The target is a bacterial toxin of the RelE/StbE addiction module family, and the binder is a nanobody (VHH). The site lies across the toxin's strands and neighboring loops, where hydrophobic side chains sit among charged ones.

Target sequence: MIYEVRYDELALKQLKKMDRATKELIISYIEKNLVGTENPRLKGKPLVRNLADLWRYRVENYRIIAEINGNEITIFILEVEHRSKIYKKS

Starting nanobody: QVKLEESGGGLVQAGGSLRLSCAASGSTDSISYMGWFRQAPGKEREFVADIRLSNGRKYYADSVKGRFTIYRDNYKNTVYLQMNSLKPEDTAVYYCNAFILATETDYWGQGTQVTVSS

The two are predicted to dock like this:
């Protein structure tokens, strides 16, 4: 079984705001490692959350958050952000 | 920071219905998921339902699937949990949750008691 990749609108908006080199780096990673993969969990690490099967991948200083759906055989790219944008909870 | 206000809990007979509401305020633009967890006495807090705000996908625990419905209003700052066909085992404190994927941060409401009598 090979996985398709689909993009959430938020992820598309985030990619549009990136410079060309960064966007190409992230898209290349997704196309090389996720599009058509038989094992979407070979790379990256899970995020522990409810029943959504959330997975994170690291590309240099960027983080790709995805939902892996085995029923639809689809990886949904939800967010792509620079890791330095994390805010502390006070 | 995010503040959550729950309402709608109470006492109801088995087979009855309740609707919980949760309004989010504060820095709500970054919230990825809103939903509900519950905790019965002596048990761990467990997932009930949530909704991804960017695309409307909904997720339910097996124990409530088909009986509970989560939905949001048009403004994305309020979510509801419609609870139908309630059972005594649904008795718990229900907590609203807001989750920010980017920071992996949870915000919790104070909880609202739901009691289902037989």
């Amino acid at each position: 079984m090979i996985y398709e990749v689909r993009y959430d609108e938020l992820a598309l908006k985030q990619l549009k705001k990136m410079d060309r080199a960064t966007k190409e780096l992230i898209i290349s990673y997704i196309e090389k490692n996720l599009v058509g993969t038989e094992n979407p969990r070979l790379k990256g690490k899970p995020l522990v959350r409810n029943l959504a099967d959330l997975w994170r991948y690291r590309v240099e200083n960027y983080r790709i958050i995805a939902e892996i759906n085995g029923n639809e055989i689809t990886i949904f790219i939800l967010e792509v952000e620079h890791r330095s944008k994390i805010y502390k909870k006070s | 920071q995010v503040k959550l206000e729950e309402s709608g809990g109470g006492l109801v007979q088995a087979g009855g219905s309740l609707r919980l509401s949760c309004a989010a305020s504060g820095s709500t633009d970054s919230i990825s998921y809103m939903g509900w967890f519950r905790q019965a006495p002596g048990k761990e807090r467990e997932f009930v339902a949530d909704i991804r705000l960017s695309n409307g996908r909904k997720y339910y625990a097996d124990s409530v699937k088909g009986r509970f419905t989560i939905y949001r209003d048009n403004y994305k700052n309020t979510v509801y949990l419609q609870m139908n066909s309630l059972k005594p085992e649904d008795t718990a404190v229900y907590y609203c949750n807001a989750f920010i994927l980017a920071t992996e941060t949870d915000y919790w409401g104070q909880g609202t008691q739901v009691t289902v009598s037989s």

Every structure and ranking here is a computed prediction, not a measurement. Residues are numbered sequentially along each chain, not by an antibody scheme.

At the start, the nanobody's CDR1 hydrogen-bonds to target Glu79, and CDR2 meets the target's acidic Asp8, Glu67 and Glu79. CDR3 covers target Leu47 and Ile65, with its Glu104 forming salt bridges to target Arg56 and Arg63. Each variant is built on and compared with the baseline, the best design so far.

Leu101Trp changes a CDR3 leucine that rests against target Leu47, Ile65 and Glu79 and makes a backbone hydrogen bond to Arg63. The variant ranks lower and is dropped. It yields no reliable pose, so its contacts cannot be read. The indole ring may be too bulky for the space the leucine fills.

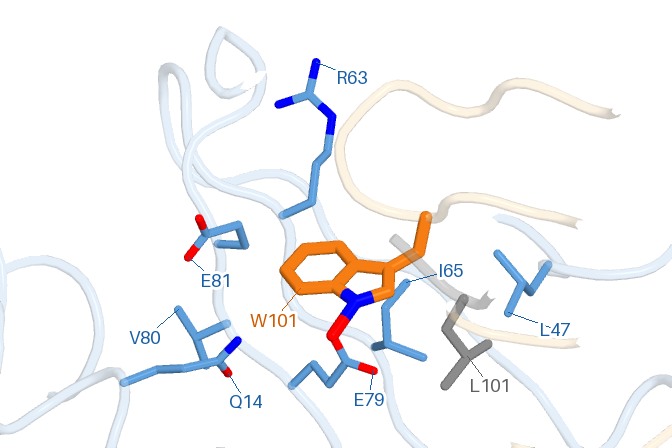
Leu101Trp near target Leu47, Arg63, Ile65 and Glu79, with the old side chain gray, the new one orange and target residues blue. Here and below, any dashes link polar atoms that lie close in one sampled model; the text goes by what most predictions agree on, which may be fewer bonds.

Leu101Thr replaces the same leucine, whose nonpolar side chain lies against the target's charged Glu79 as well as Leu47 and Ile65. This ranks higher and becomes the baseline. Threonine gives up the leucine's contacts and hydrogen-bonds to target Glu79. A small side chain with a hydroxyl is probably a better neighbor for that carboxylate than a larger hydrophobic one.

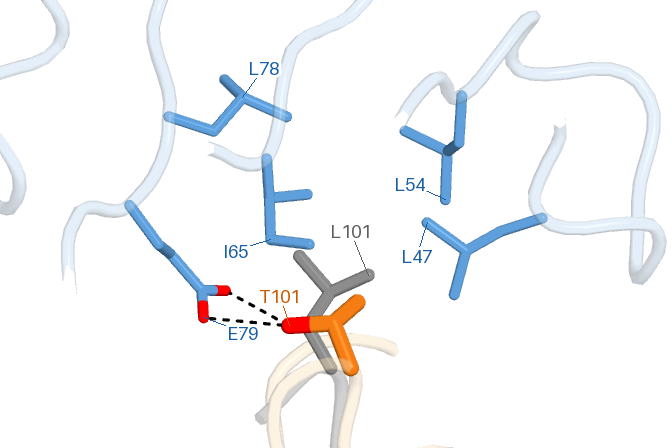
Leu101Thr beside target Leu47, Ile65 and Glu79.

Tyr33Phe + Arg52His + Thr103Glu spans all three CDRs. In CDR1, Tyr33 contacts target Ala52 and Leu54. In CDR2, Arg52 leans on target Leu78 and forms a salt bridge with Glu79, while Thr103 in CDR3 only grazes target Tyr87. The combination ranks higher, and all three mutations are carried forward.

The pose shifts. Phe33 settles onto target Leu47, Leu54, Ile65 and Leu78, His52 lies against target Glu79 and hydrogen-bonds to it, and Glu103 brushes target Ser84. Binder Tyr59 gains contact with target Leu54, and binder Thr101 with target Ile65 and Glu81. The hydrogen bonds from binder Asp50 to target Asn50 and from binder Ser54 to target Asp8 disappear. Removing the tyrosine hydroxyl plausibly lets the ring sit on the hydrophobic patch, though this variant cannot assign credit to any one mutation.

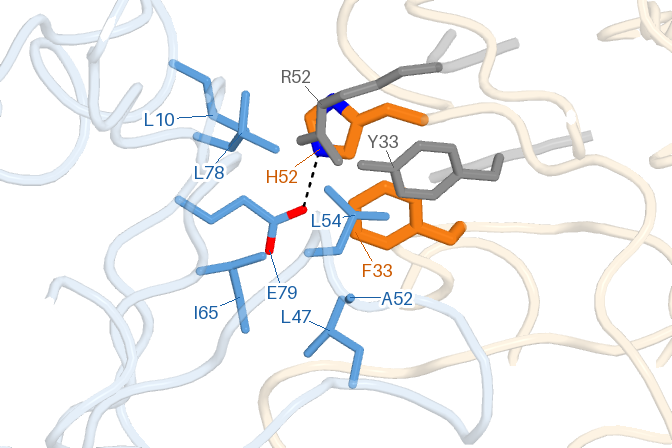
Tyr33Phe and Arg52His with target Leu47, Leu54, Ile65, Leu78 and Glu79.

In Asp50Gly + Ala102Pro + Glu103Leu, the CDR2 aspartate has only marginal contact with target Leu51 and Leu54. In CDR3, Ala102 rests on target Ser84 and shares a backbone hydrogen bond with it, while Glu103 skims the same serine. The result ranks far lower. Gly50 has no stable contact, Pro102 sits against target Glu81, and Leu103 just reaches target Tyr87. Binder Ser32 also loses its hydrogen bond to target Glu79. Proline restricts the backbone and has no amide hydrogen, which could explain the lost pairing with target Ser84, but the other mutations may share the cost.

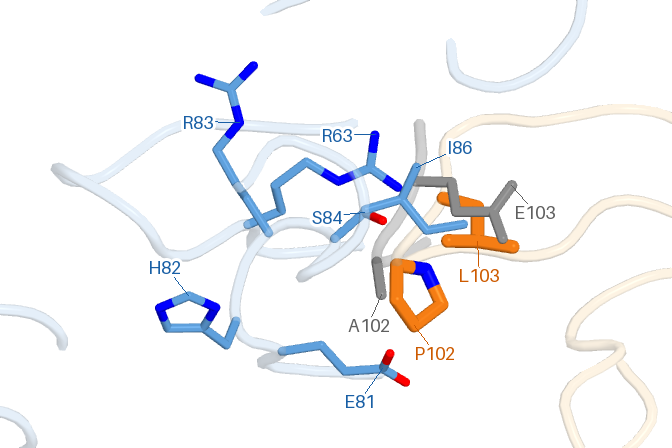
Ala102Pro and Glu103Leu along the target segment from Glu81 to Ser84.

Glu103Asp shortens the CDR3 side chain that brushes target Ser84, keeping its charge. It ranks lower, so glutamate stays. Aspartate makes the same faint contact, and the contacts do not explain the difference.

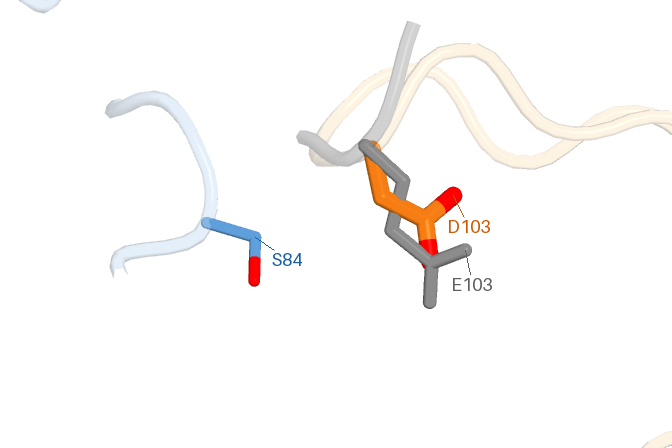
Glu103Asp next to target Ser84.

Arg57Phe + Phe99Trp + Ala102Leu alters CDR2 and CDR3. Arg57 forms a salt bridge with target Glu67 and lies against Phe76, Phe99 covers target Leu47, and Ala102 pairs with the backbone of target Ser84. This variant ranks far below the baseline, and no dependable pose emerges. Loss of the charge pair and added bulk in CDR3 are both possible causes.

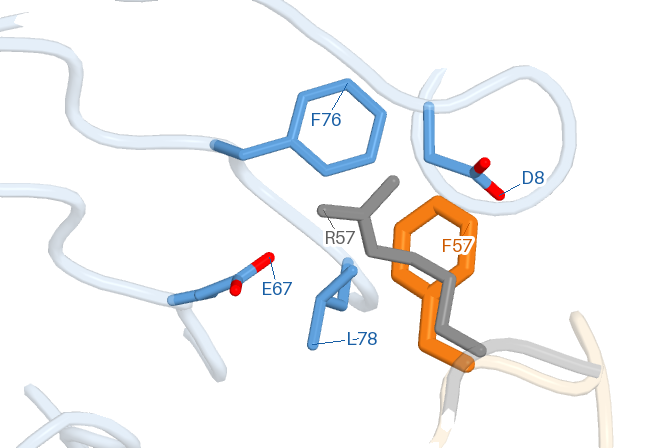
Arg57Phe near target Asp8, Glu67, Phe76 and Leu78.

Arg57Pro changes only the CDR2 arginine that meets target Glu67 and Phe76. It ranks far lower, and the nanobody cannot be placed with confidence. That fits an important role for the salt bridge, although proline may also distort the CDR2 backbone.

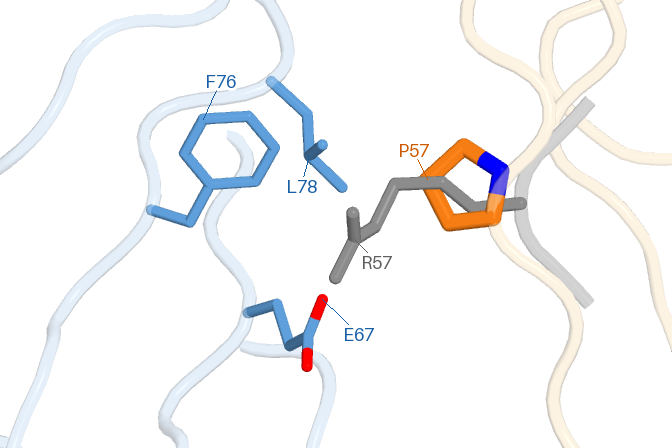
Arg57Pro with target Glu67, Phe76 and Leu78.

Phe33Tyr + Arg57Ser involves the CDR1 ring on target Leu47, Leu54, Ile65 and Leu78, and the arginine paired with target Glu67. The pair ranks far lower and leaves the pose uncertain. Serine has neither the reach nor the charge of arginine, and tyrosine brings a polar group to a nonpolar patch. Either could be responsible, though every replacement of Arg57 so far comes with an unreliable pose.

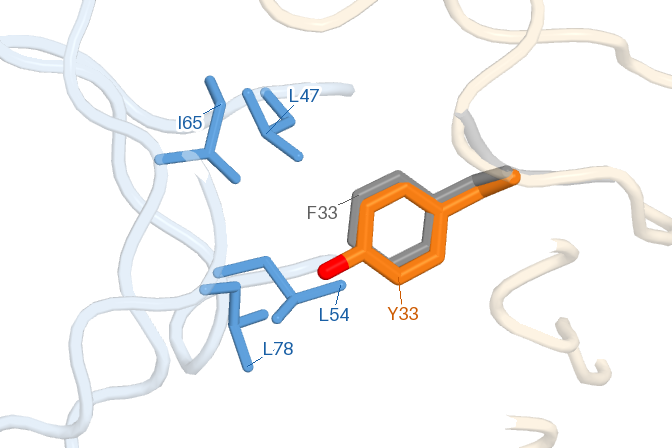
Phe33Tyr laid onto the baseline pose, with target Leu47, Leu54, Ile65 and Leu78.

Ser32Lys + Asn55Ser + Ala102Arg changes a hydrogen-bonding residue in each CDR. Ser32 bonds to target Glu79, Asn55 to target Asp8, and Ala102 to the backbone of target Ser84. The variant ranks lower. Lys32 lies against target Glu79 without a hydrogen bond, and Ser55 hardly reaches target Asp8 and Leu78. Arg102 keeps the pairing with target Ser84 and adds a backbone hydrogen bond to Glu81. The lost bonds to the target's carboxylates likely outweigh that addition.

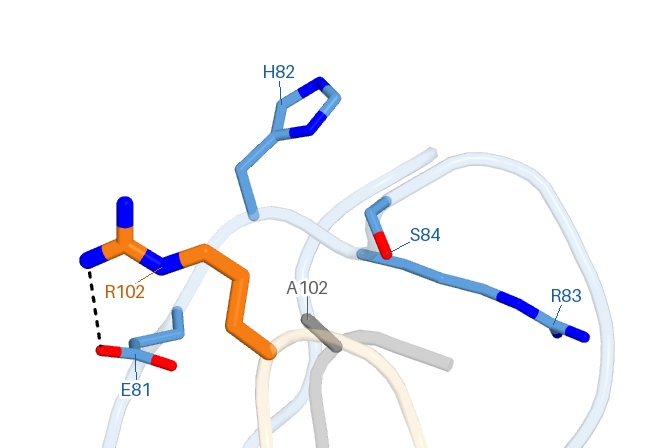
Ala102Arg beside target Glu81, His82, Arg83 and Ser84.

Asp50Leu + Ala102Ser replaces the CDR2 aspartate at the edge of target Leu51 and Leu54, and the CDR3 alanine on target Ser84. It ranks higher and takes over as the baseline. Leu50 lightly touches target Val48, Leu51 and Leu54. Ser102 retains the pairing with target Ser84 and gains a backbone hydrogen bond to Glu81.

In the binder's framework, Glu44 now forms a salt bridge with target Arg49, and Phe47 meets target Val48. Binder Tyr59 adds contact with target Leu51, while binder Glu104 loses a salt bridge to target Arg58. Leucine probably suits its nonpolar surroundings better than a carboxylate does, but its effect is not separated from that of Ser102.

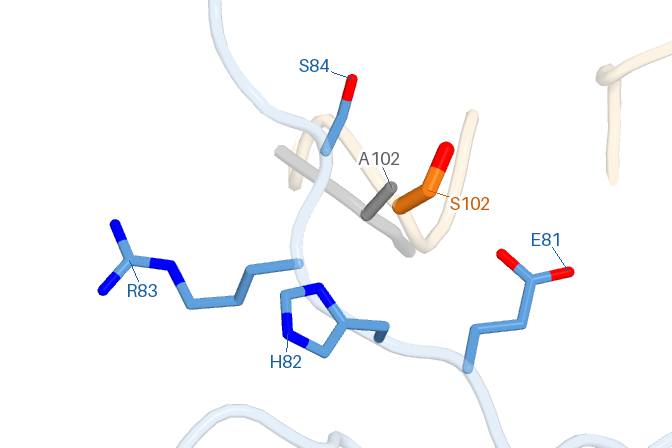
Ala102Ser beside target Glu81, His82, Arg83 and Ser84.

Phe33Tyr, now alone, adds a hydroxyl to the CDR1 ring lying on target Leu47, Leu54 and Ile65. The variant ranks far lower. Tyrosine loses target Ile65 and hydrogen-bonds to Glu79, while binder Ser32 loses its own bond to that glutamate. In CDR2, Ser54 leaves target Leu10 and Asn55 no longer hydrogen-bonds to target Asp8. The hydroxyl seems to find a partner at the expense of the surrounding network, so a new hydrogen bond can be a net loss.

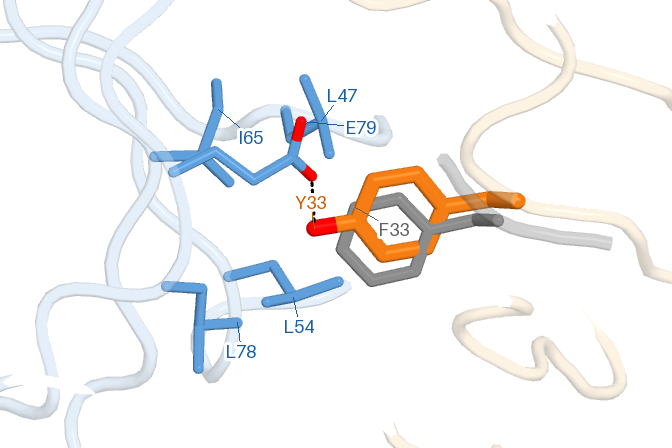
Phe33Tyr among target Leu47, Leu54, Ile65, Leu78 and Glu79.

His52Val swaps out the CDR2 histidine that rests on target Glu79 and hydrogen-bonds to it. This ranks far lower, and histidine is kept. Valine only grazes target Leu78. Binder Leu50 gains contact with target Leu54, but binder Phe33 loses it, and binder Asn55 sits less closely against target Asp8. A short nonpolar side chain cannot bond to the carboxylate, which probably unsettles the neighboring contacts too.

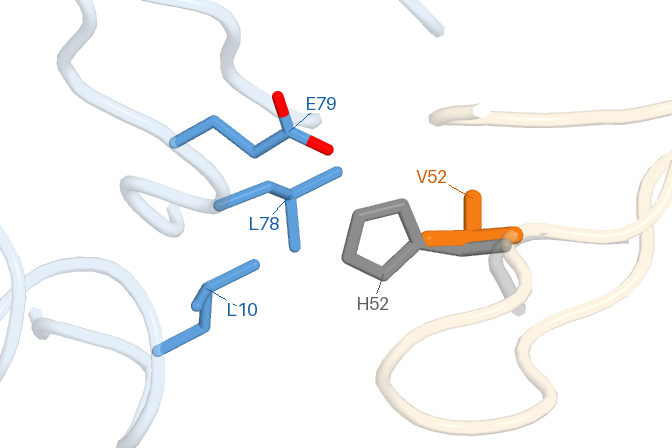
His52Val near target Leu10, Leu78 and Glu79.

Leu50Asp + Thr101Leu returns two positions to their starting residues. Leu50 skims target Val48, Leu51 and Leu54, while Thr101 contacts target Ile65 and Glu81 and hydrogen-bonds to Glu79. The reversion ranks lower. Asp50 retains only a faint touch on target Leu54, and binder Tyr59 loses target Leu51. Leu101 spreads over target Arg63, Ile65, Glu79 and Glu81 but lacks the hydrogen bond. This agrees with the earlier preference for threonine, although the restored charge at position 50 may also contribute.

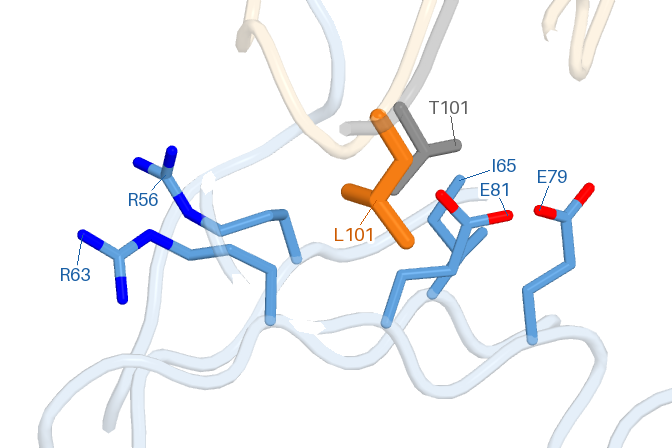
Thr101Leu with target Arg56, Arg63, Ile65, Glu79 and Glu81.

Ser32Tyr + Tyr59Phe + Glu103Leu again spans the CDRs. Ser32 hydrogen-bonds to target Glu79, and Glu103 brushes target Ser84. Tyr59 in CDR2 lies across target Leu51, Asp53, Leu54 and Glu67, hydrogen-bonding to the glutamate. Together the mutations rank far lower. Tyr32 contacts target Leu10 and Glu79 without a hydrogen bond. Phe59 keeps most of its packing but loses target Asp53 and the bond to Glu67, and Leu103 is only loosely near target Ser84 and Ile86. Taking polar partners away from the target's glutamates is a likely cause, though no mutation is isolated.

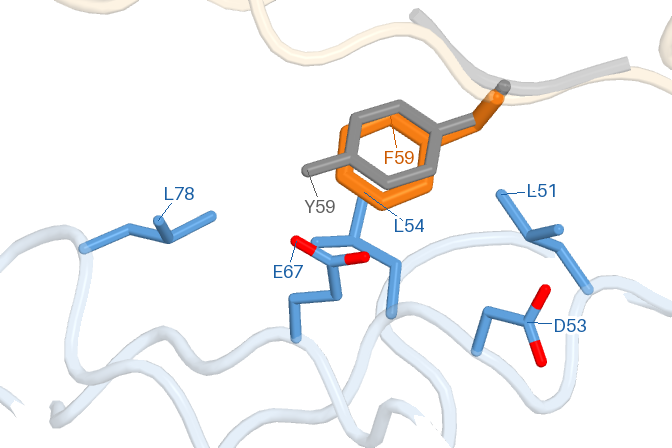
Tyr59Phe against target Leu51, Asp53, Leu54 and Glu67.

Glu103Asn puts a shorter, neutral amide in place of the CDR3 glutamate that grazes target Ser84. It ranks below the baseline. Asn103 makes glancing contacts with target Arg63, Ser84, Ile86 and Lys88. Binder Ser102 gains a backbone hydrogen bond to target Arg63 and replaces binder Thr101 against target Glu81. The nearby basic residues might favor an acid, but aspartate also ranks lower, so charge alone is not enough. Length may matter, though the contacts leave this unresolved.

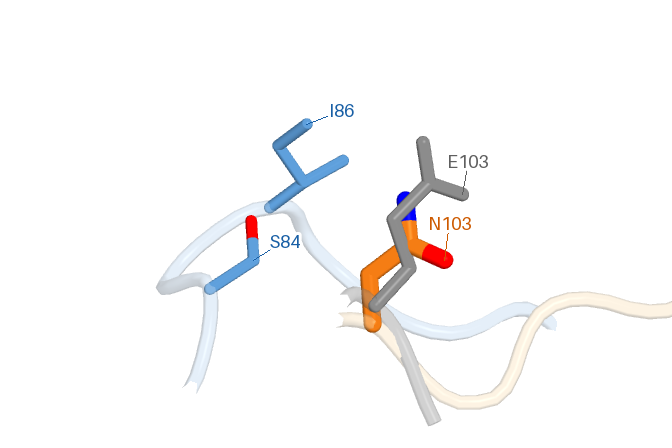
Glu103Asn near target Ser84 and Ile86.

Phe99Leu exchanges the CDR3 ring on target Leu47 for an aliphatic side chain. The ranking is essentially unchanged, and the baseline keeps Phe99. Leucine still covers target Leu47, which binder Thr101 now also reaches. This position appears to need hydrophobic contact more than aromaticity.

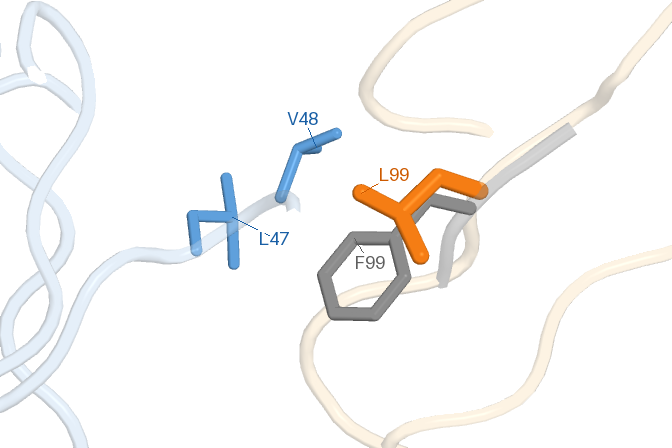
Phe99Leu beside target Leu47 and Val48.

The best design is Tyr33Phe + Asp50Leu + Arg52His + Leu101Thr + Ala102Ser + Thr103Glu. It ranks far higher than the starting nanobody, and its interface is predicted with confidence.

Final nanobody: QVKLEESGGGLVQAGGSLRLSCAASGSTDSISFMGWFRQAPGKEREFVALIHLSNGRKYYADSVKGRFTIYRDNYKNTVYLQMNSLKPEDTAVYYCNAFITSEETDYWGQGTQVTVSS

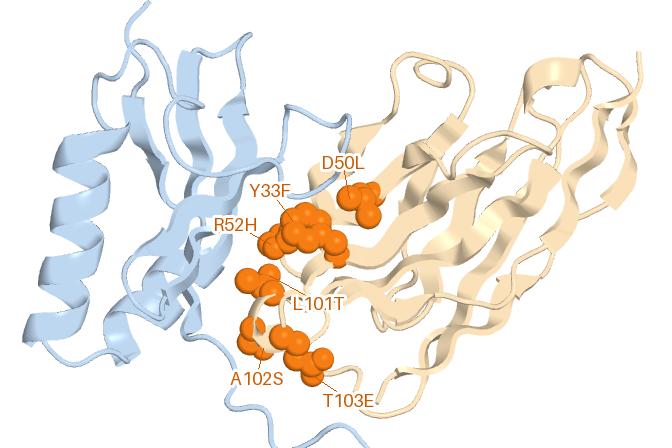
The final complex, with the target pale blue, the binder pale orange and side chains that differ from the start as orange spheres.

The predictions favor a binder that covers the target's Leu47, Leu54 and Ile65 with nonpolar side chains while giving the surrounding acids polar partners. On that patch, binder position 33 strongly prefers phenylalanine to tyrosine, and position 99 accepts phenylalanine or leucine. Target Glu79 is best served by the compact hydrogen-bond donors Ser32, His52 and Thr101 of the binder, with single mutations supporting the latter two. Binder Arg57 and Tyr59 engage target Glu67, and binder Asn55 bonds to target Asp8, though the evidence for these comes mostly from combined mutations.

Toward the edges, the favored binder combines a nonpolar Leu50 with Ser102, whose backbone pairs with target Ser84, and keeps glutamate at 103 for reasons that remain unclear. Its Glu44 and Glu104 form salt bridges with target arginines and its framework Phe37 and Phe47 cover target Val48, but these positions are untested. The predictions argue against tryptophan at 101, a hydroxyl on the ring at 33, replacing Arg57, and trading hydrogen bonds to the target's carboxylates for nonpolar contact.